# An antibody Fv against a DUF3846 domain-containing protein

The starting design is an antibody Fv set against a DUF3846 domain-containing protein from Lentisphaerota, of which the sequence here may be a single domain. All structures are computed models, and every binding outcome is a prediction drawn from them, not a measurement.

Target sequence: MRGIKINPADRTITEVDVPNPNKSLQGLYDLIGCDLVQLVELDRGIILCCDEEGKLKPVTGAFTFFGNEELVIAGNAVILGGDASRFGKLHENIASFDMIVQWVAPEDVPEPKITLIPLAEERI

Starting design: VH: EVKLEESGGGLVQPGGSMKLSCATSGFTFEFLNIDWVRQSPEKGLEWVAEIGSKYSDSATYYAESVKGRFTISRDDSKRRVYLQMNTLRAEDTGIYYCTGRIRFQYEVDYWGQGTLVTVSA VL: DVVMTQTPLSLPVSLGNQASISCRSSQSLVGLDGKNYPHWYLQKPGQSPKLLIYKSSKRASGVPDRFSGSGSGTDFTLKISRVEAEDLGVYFCSQRLYLPNTFGSGTKLEIK

Predicted complex (target, then binder):
């Protein structure tokens, strides 16, 4: 299945083939370099696949879209088409991402948010 | 700033045809997804059709009520989107807006002022 | 199709009072990122709709802070803390997470 890989360490954006992503996540694991994939719908029909733990690991590169500080991705990512239920055809070409991807230095990546459950709730 | 202006509305007989135009201005036409949305007293706001940006393969989508009768298209050199409406019915009567969105942006969308289409014998 | 059900359809309110409008979707509007994706529009008399609130609770540019949105899943609320004359018109909730894009039937805000 056609995808677009974003590699912030190398600052490259390339077309890739993702083997059977509706059958197995292994192709995504290999391309991203992770064992737990987070899915983000950037817009209808545009699914960003990234390392769910990317900010918990040493950050070698990061990126965002249109300077969107609310969505900073640490590490490699792969973009596929489809919807929340299954991957499908990606209509976007690579040129659209060249114009909107902004590279983020590792030191500028926001710290991961940790939600603490109050001890009283756990003991009640 | 992006501006959208509709034109081509008017009075048409049932079974007739009409072509609406949406003129755009600004720097971002090639990134715009353009939708047609119509409004009537009976149905309120109703999505009609969408055409993806040049960078989204200009993919087209239609509401079931207009599929096979309406055709959305874009001319990137003229910065225009068109809605060809064939086999018009009384229920197609309404104000037709073109609307524009840039991919990945939710905080802004653009609406024209609308053009009135009246389908009446 | 995702049905957007608004209540009330007509909301008479005195100037300076609070107004509250409800919108319920027939499907969850939670995206893959866990955020909610309903939007709210205001159509003033003789004008096209204008974006008021996006992604459940975020105000569009230039929207006063007396407008607030809340809710999750399938149930969403728009509140106006102190209604002003310029707030009169028809309010629509909408979604475009799923095709076809759909709108609520509208809530007409009127002076009591």
């Amino acid at each position: 299945m056609r995808g677009i890989k974003i590699n912030p360490a190398d600052r490259t954006i390339t077309e890739v083939d993702v083997p059977n992503p509706n059958k197995s996540l292994q192709g995504l694991y290999d391309l991203i370099g992770c064992d737990l994939v987070q899915l983000v719908e950037l817009d209808r029909g545009i699914i960003l696949c990234c390392d769910e733990e990317g900010k918990l690991k040493p950050v070698t590169g990061a990126f965002t879209f249109f300077g969107n500080e609310e969505l900073v991705i640490a590490g490699n990512a792969v973009i596929l088409g489809g919807d929340a239920s299954r991957f499908g055809k990606l209509h976007e070409n690579i040129a659209s991402f060249d114009m909107i991807v902004q590279w983020v230095a590792p030191e500028d990546v926001p710290e991961p948010k940790i939600t603490l459950i109050p001890l009283a709730e756990e003991r009640i | 700033e992006v501006k959208l202006e509709e034109s081509g509305g008017g009075l048409v007989q049932p079974g007739g045809s009409m072509k609406l135009s949406c003129a755009t201005s600004g720097f971002t036409f090639e990134f715009l997804n353009i939708d047609w949305v119509r409004q009537s007293p009976e149905k309120g706001l109703e999505w009609v059709a969408e055409i993806g940006s040049k960078y989204s393969d200009s993919a087209t989508y239609y509401a079931e009520s207009v599929k096979g009768r309406f055709t959305i298209s874009r001319d990137d050199s003229k910065r225009r989107v068109y809605l060809q409406m064939n086999t018009l019915r009384a229920e197609d009567t309404g104000i037709y807006y073109c609307t524009g969105r840039i991919r990945f942006q939710y905080e802004v969308d653009y609406w024209g002022q609308g053009t009135l289409v009246t389908v009446s014998a | 199709d995702v049905v957007m059900t608004q209540t009330p359809l007509s909301l008479p309110v005195s100037l300076g009072n609070q107004a509250s409008i409800s919108c319920r979707s027939s499907q969850s509007l939670v995206g893959l990122d866990g955020k909610n994706y309903p939007h709210w529009y205001l159509q003033k008399p003789g004008q096209s709709p204008k974006l008021l609130i996006y992604k459940s609770s975020k105000r569009a540019s230039g929207v006063p802070d007396r407008f607030s949105g809340s809710g999750s899943g399938t149930d969403f609320t728009l509140k106006i803390s102190r209604v002003e004359a310029e707030d009169l018109g028809v309010y629509f909730c909408s979604q475009r997470l799923y095709l076809p894009n759909t709108f609520g039937s509208g809530t007409k805000l009127e002076i009591k």

Numbering is sequential along each chain. Antibody residues are marked heavy or light, and unmarked residues belong to the target.

Heavy Phe31, Tyr55 and Arg103 meet the target helix that carries Ser96 and Met99. Heavy Phe104 lies between that helix and the strand residues Leu42, Asp43 and Ile46. Light Leu32 rests against Val40, Glu41, Ile47 and Ala84. Salt bridges join heavy Glu50 to Arg44, heavy Asp57 to Lys89, and light Lys35 and Lys58 to Glu70.

Each variant is compared with the parent sequence, meaning the best design so far.

## CDR-H2 and CDR-H3 at the helix

Mutating heavy Tyr55 to Phe, in CDR-H2, is predicted to improve binding. The backbone hydrogen bond to Asn93 survives, while the ring moves from Ala95 and Ser96 to Ser96 and Met99. Light Leu32 also gains Ser85 and Phe87, though light Asn101 loses its hydrogen bond to Arg44. A ring without a hydroxyl may suit methionine in this setting, but the benefit could equally come from the wider adjustment. This variant becomes the parent sequence.

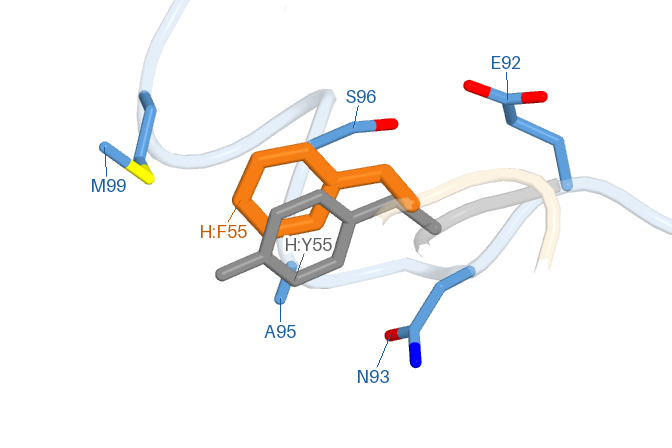
Heavy Tyr55 to Phe near Asn93, Ala95, Ser96 and Met99, with the old side chain gray, the new one orange and target residues blue. In every panel, a dashed line is a polar contact in that particular model; some don't hold up in repeat predictions, and the text doesn't count them.

With heavy Phe104 to His, in CDR-H3, predicted affinity falls. Phenylalanine nestles among Leu42, Asp43, Ile46, Phe65, Phe97 and Ile100. Histidine keeps only Ile100 and adds a hydrogen bond to the Phe66 backbone. A polar ring probably makes a poor substitute in such a hydrophobic pocket, and heavy Phe104 stays.

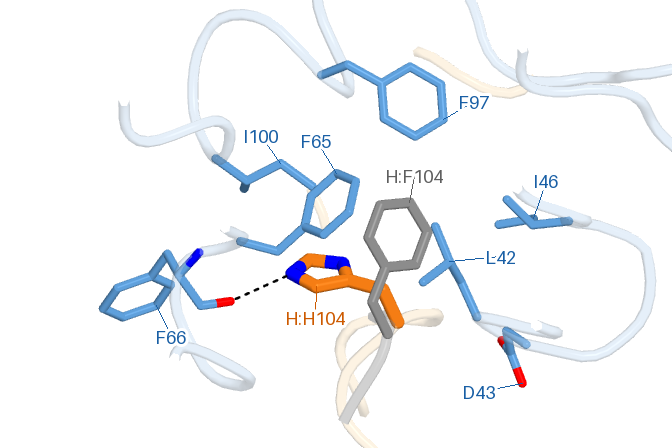
Heavy Phe104 to His among Leu42, Ile46, Phe65, Phe66, Phe97 and Ile100.

## CDR-L3 and CDR-L1 along the strands

Changing light Arg96 to Tyr, in CDR-L3, is predicted to impair binding. Arginine forms a salt bridge with Asp43, whereas tyrosine merely grazes Arg44. Losing the charge pair is the likely cost, and the mutation is dropped.

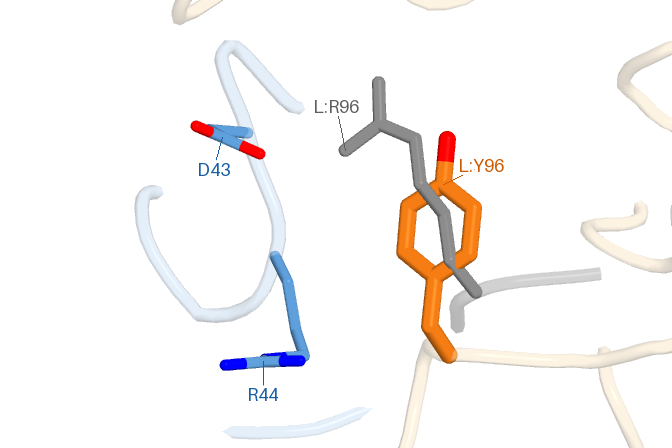
Light Arg96 to Tyr beside Asp43 and Arg44.

For light Leu32 to Lys, in CDR-L1, predicted affinity falls. Leucine lies against Ile47 and the stretch from Ala84 to Phe87, with a backbone hydrogen bond to Ala84. Lysine keeps much of this surface and reaches Leu39, but loses Ser85 and trades the Ala84 bond for one to Glu41. A positive charge may be unwelcome beside nonpolar groups and Arg86. The leucine remains.

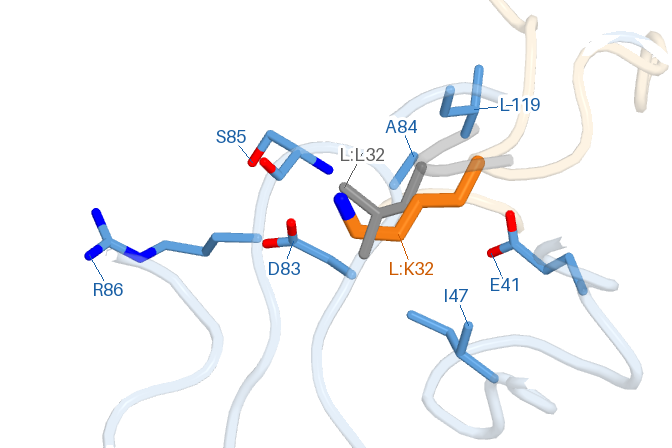
Light Leu32 to Lys with Glu41, Ile47, Ala84, Ser85 and Arg86.

## CDR-H1 and the light-chain loops

Replacing heavy Phe31 with Ile, in CDR-H1, is predicted to impair binding. The ring spans Met99 and Ile100, while isoleucine reaches only Met99, and light-chain contacts with Leu39, Glu41 and Phe87 also disappear. Both side chains are hydrophobic, so reach and shape seem to matter here. The parent sequence is unchanged.

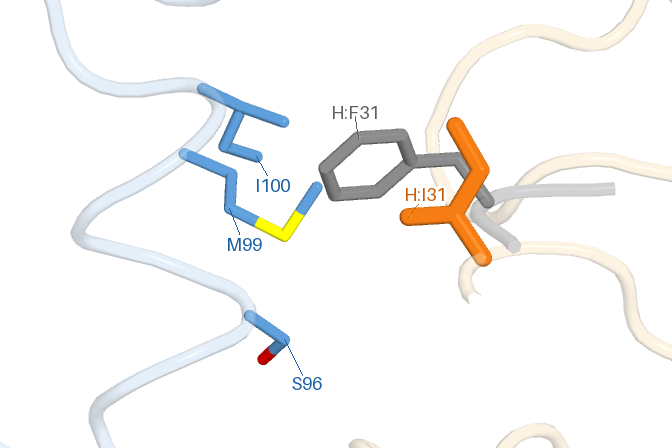
Heavy Phe31 to Ile next to Ser96, Met99 and Ile100.

When light Gly31 becomes Tyr, in CDR-L1, predicted affinity falls sharply. Glycine only brushes Glu41 and Ala84. Tyrosine presses against both and against Ile47, but neighboring light Leu32 loses Ile47 and Ala84. The ring appears to take the leucine's place, and the loop may also need glycine's flexibility. A residue can gain contacts at the interface's expense, and this mutation is discarded.

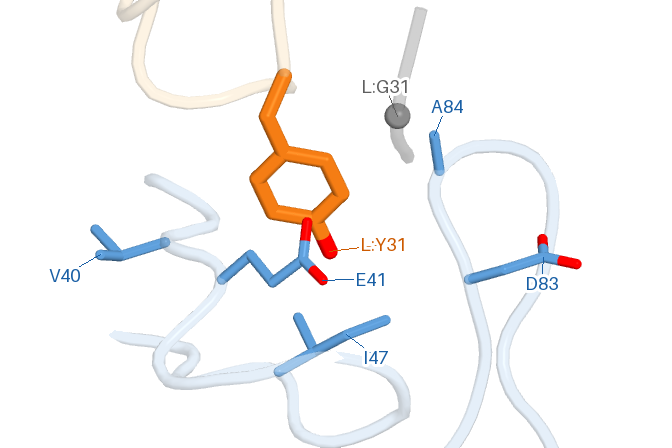
Light Gly31 to Tyr near Glu41, Ile47 and Ala84.

Light Tyr37 to His, also in CDR-L1, leaves predicted affinity about level. Both rings lie against Glu41, and histidine adds a hydrogen bond to it. Such a bond may do little more than replace bonds to water. The parent sequence keeps its tyrosine.

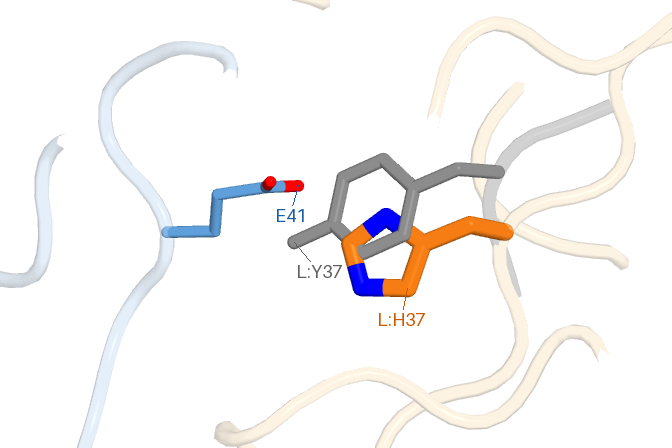
Light Tyr37 to His beside Glu41.

With light Tyr98 to His, in CDR-L3, predicted affinity rises. Tyrosine rests on Ala84, which histidine scarcely reaches, so the local contacts do not explain the gain. Elsewhere, heavy Phe104 gains a backbone hydrogen bond to Asp43, and heavy Arg101 is no longer close to the like-charged Arg44. These may contribute, though each also occurs in an earlier variant with no predicted benefit. Light His98 joins heavy Phe55 in the parent sequence.

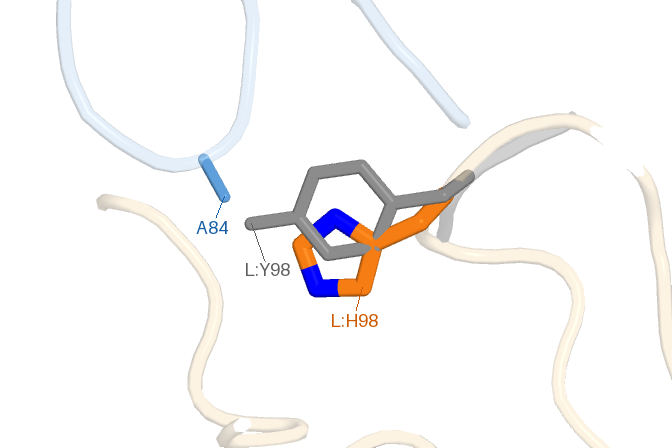
Light Tyr98 to His beside Ala84.

## Around Ser96 and Arg44

Mutating heavy Phe55 to Ser makes little difference to predicted binding. Serine keeps the backbone hydrogen bond to Asn93 but gives up Ser96 and Met99. Heavy Tyr106 gains hydrogen bonds to Glu41 and the Arg44 backbone, while heavy Arg101 again approaches Arg44. Either the changes balance or the ring contributes little in this background. Phenylalanine is retained.

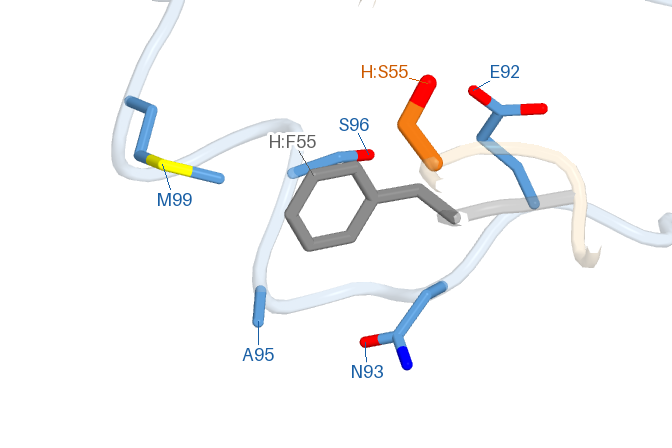
Heavy Phe55 to Ser near Asn93, Ser96 and Met99.

Light Leu97 to His, in CDR-L3, is predicted to impair binding. Leucine sits against Ala84, whereas histidine makes only glancing contact with Glu41 and Arg44. The whole Fv shifts, with heavy Phe31 losing Ile100 and heavy Phe104 losing Phe65. This small nonpolar contact may help hold the antibody in position, and the leucine stays.

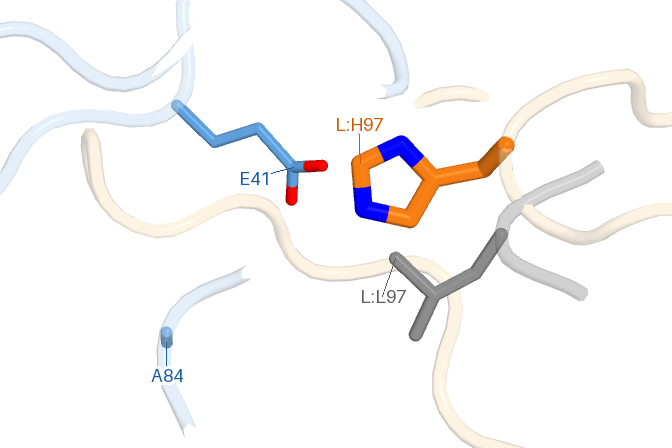
Light Leu97 to His with Glu41 and Ala84.

After heavy Phe104 is changed to Ile, predicted affinity holds roughly steady. Isoleucine retains Leu42, Ile46, Phe65, Phe97 and Ile100, along with the backbone hydrogen bond to Asp43. Taken with the histidine variant, this suggests that the pocket needs nonpolar bulk more than an aromatic ring. The mutation is not carried forward.

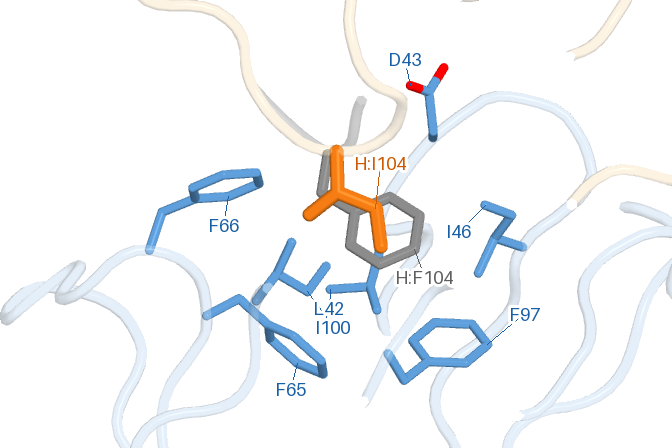
Heavy Phe104 to Ile among Leu42, Asp43, Ile46, Phe65, Phe97 and Ile100.

Returning heavy Phe55 to Tyr leaves predicted binding essentially unchanged. Tyrosine keeps the Asn93 backbone bond and the Ser96 and Met99 contacts, and also leans on Asn93 and Ala95. Since Phe, Ser and Tyr fare alike alongside light His98, the earlier advantage of phenylalanine may depend on background and is no general rule against a hydroxyl. The parent sequence keeps heavy Phe55.

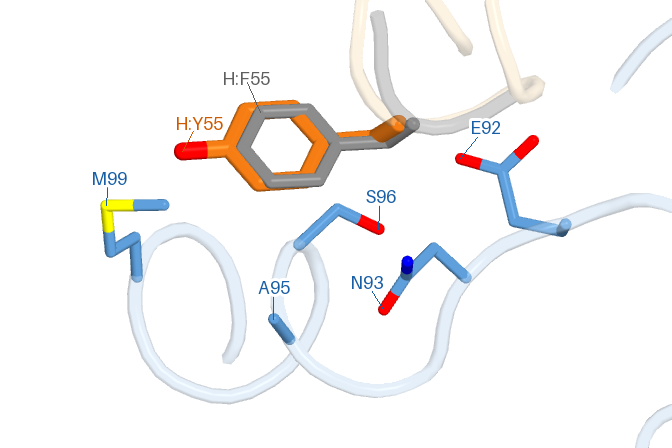
Heavy Phe55 to Tyr near Asn93, Ala95, Ser96 and Met99.

Light Asn101 to Ser, in CDR-L3, has no clear effect on predicted affinity. Asparagine is by now only faintly in contact with Arg44, and serine has no consistent target partner, so there seems little to lose. The asparagine stays.

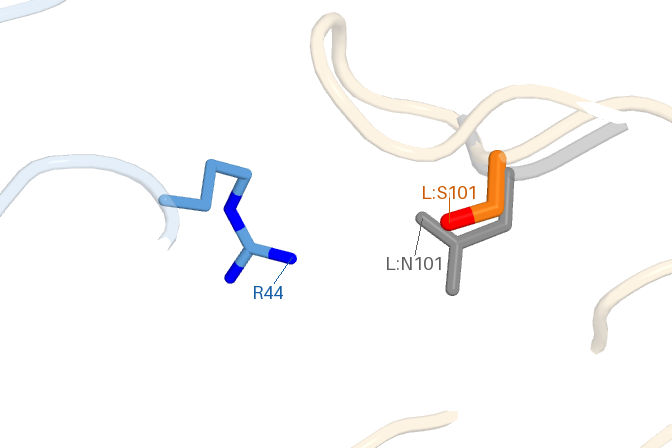
Light Asn101 to Ser beside Arg44.

Changing heavy Arg103 to Ile, in CDR-H3, is predicted to improve binding. Arginine forms a salt bridge with Glu92 and a hydrogen bond to Ser96. Isoleucine gives up both and settles against Phe66, while heavy Phe55 gains Glu92, Phe97 and a backbone hydrogen bond to Ser96. Removing the long charged side chain plausibly makes room for closer hydrophobic packing that outweighs the salt bridge. The mutation is kept.

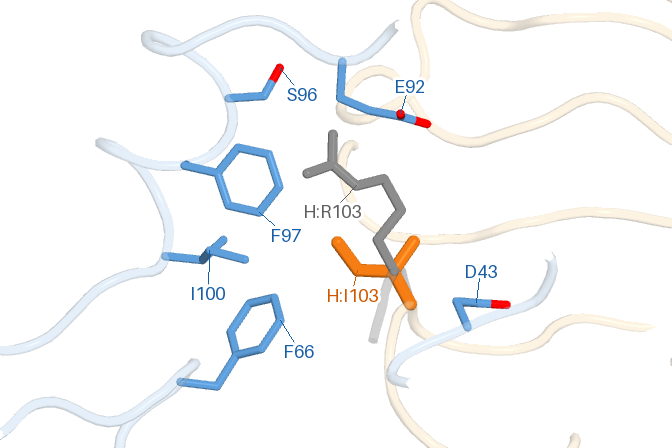
Heavy Arg103 to Ile with Phe66, Glu92, Ser96 and Phe97.

## The interface as a whole

The best design overall combines heavy Phe55, heavy Ile103 and light His98. Its predicted affinity is far higher than that of the start, and its interface is modeled with confidence.

Final design: VH: EVKLEESGGGLVQPGGSMKLSCATSGFTFEFLNIDWVRQSPEKGLEWVAEIGSKFSDSATYYAESVKGRFTISRDDSKRRVYLQMNTLRAEDTGIYYCTGRIIFQYEVDYWGQGTLVTVSA VL: DVVMTQTPLSLPVSLGNQASISCRSSQSLVGLDGKNYPHWYLQKPGQSPKLLIYKSSKRASGVPDRFSGSGSGTDFTLKISRVEAEDLGVYFCSQRLHLPNTFGSGTKLEIK

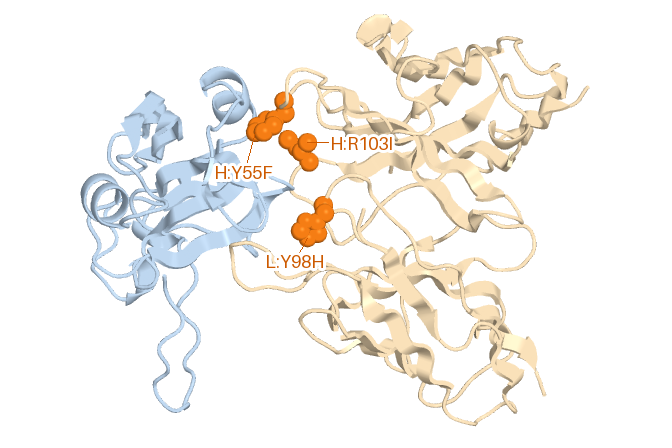
The final complex, with the target pale blue, the antibody pale orange and the side chains that differ from the start as orange spheres.

The predictions favor nonpolar coverage of the surface formed by Leu42, Ile46, Phe65, Phe66 and the helix. That means Phe or Ile at heavy 104, Phe at heavy 31 to span Met99 and Ile100, and Ile over Arg at heavy 103. Heavy Phe55 fits into this surface in the final model, although the position tolerates Ser and Tyr while heavy Arg103 is present.

On the light chain, the predictions favor Leu32 against Ile47 and Phe87, a small Gly31 beside it, Leu97 against Ala84, and His over Tyr at position 98. Light 37 and 101 accept the substitutions tried. Charge appears useful at Asp43, where light Arg96 is preferred to Tyr and heavy Arg101 forms a salt bridge in the final model. Heavy Glu50 also pairs with Arg44 there, though its contribution is untested.

The modeled results argue against polar or charged side chains at heavy 104, light 32 and light 97, and above all against a bulky ring at light 31. They favor judging each mutation by what it lets its neighbors do as well as by its own contacts.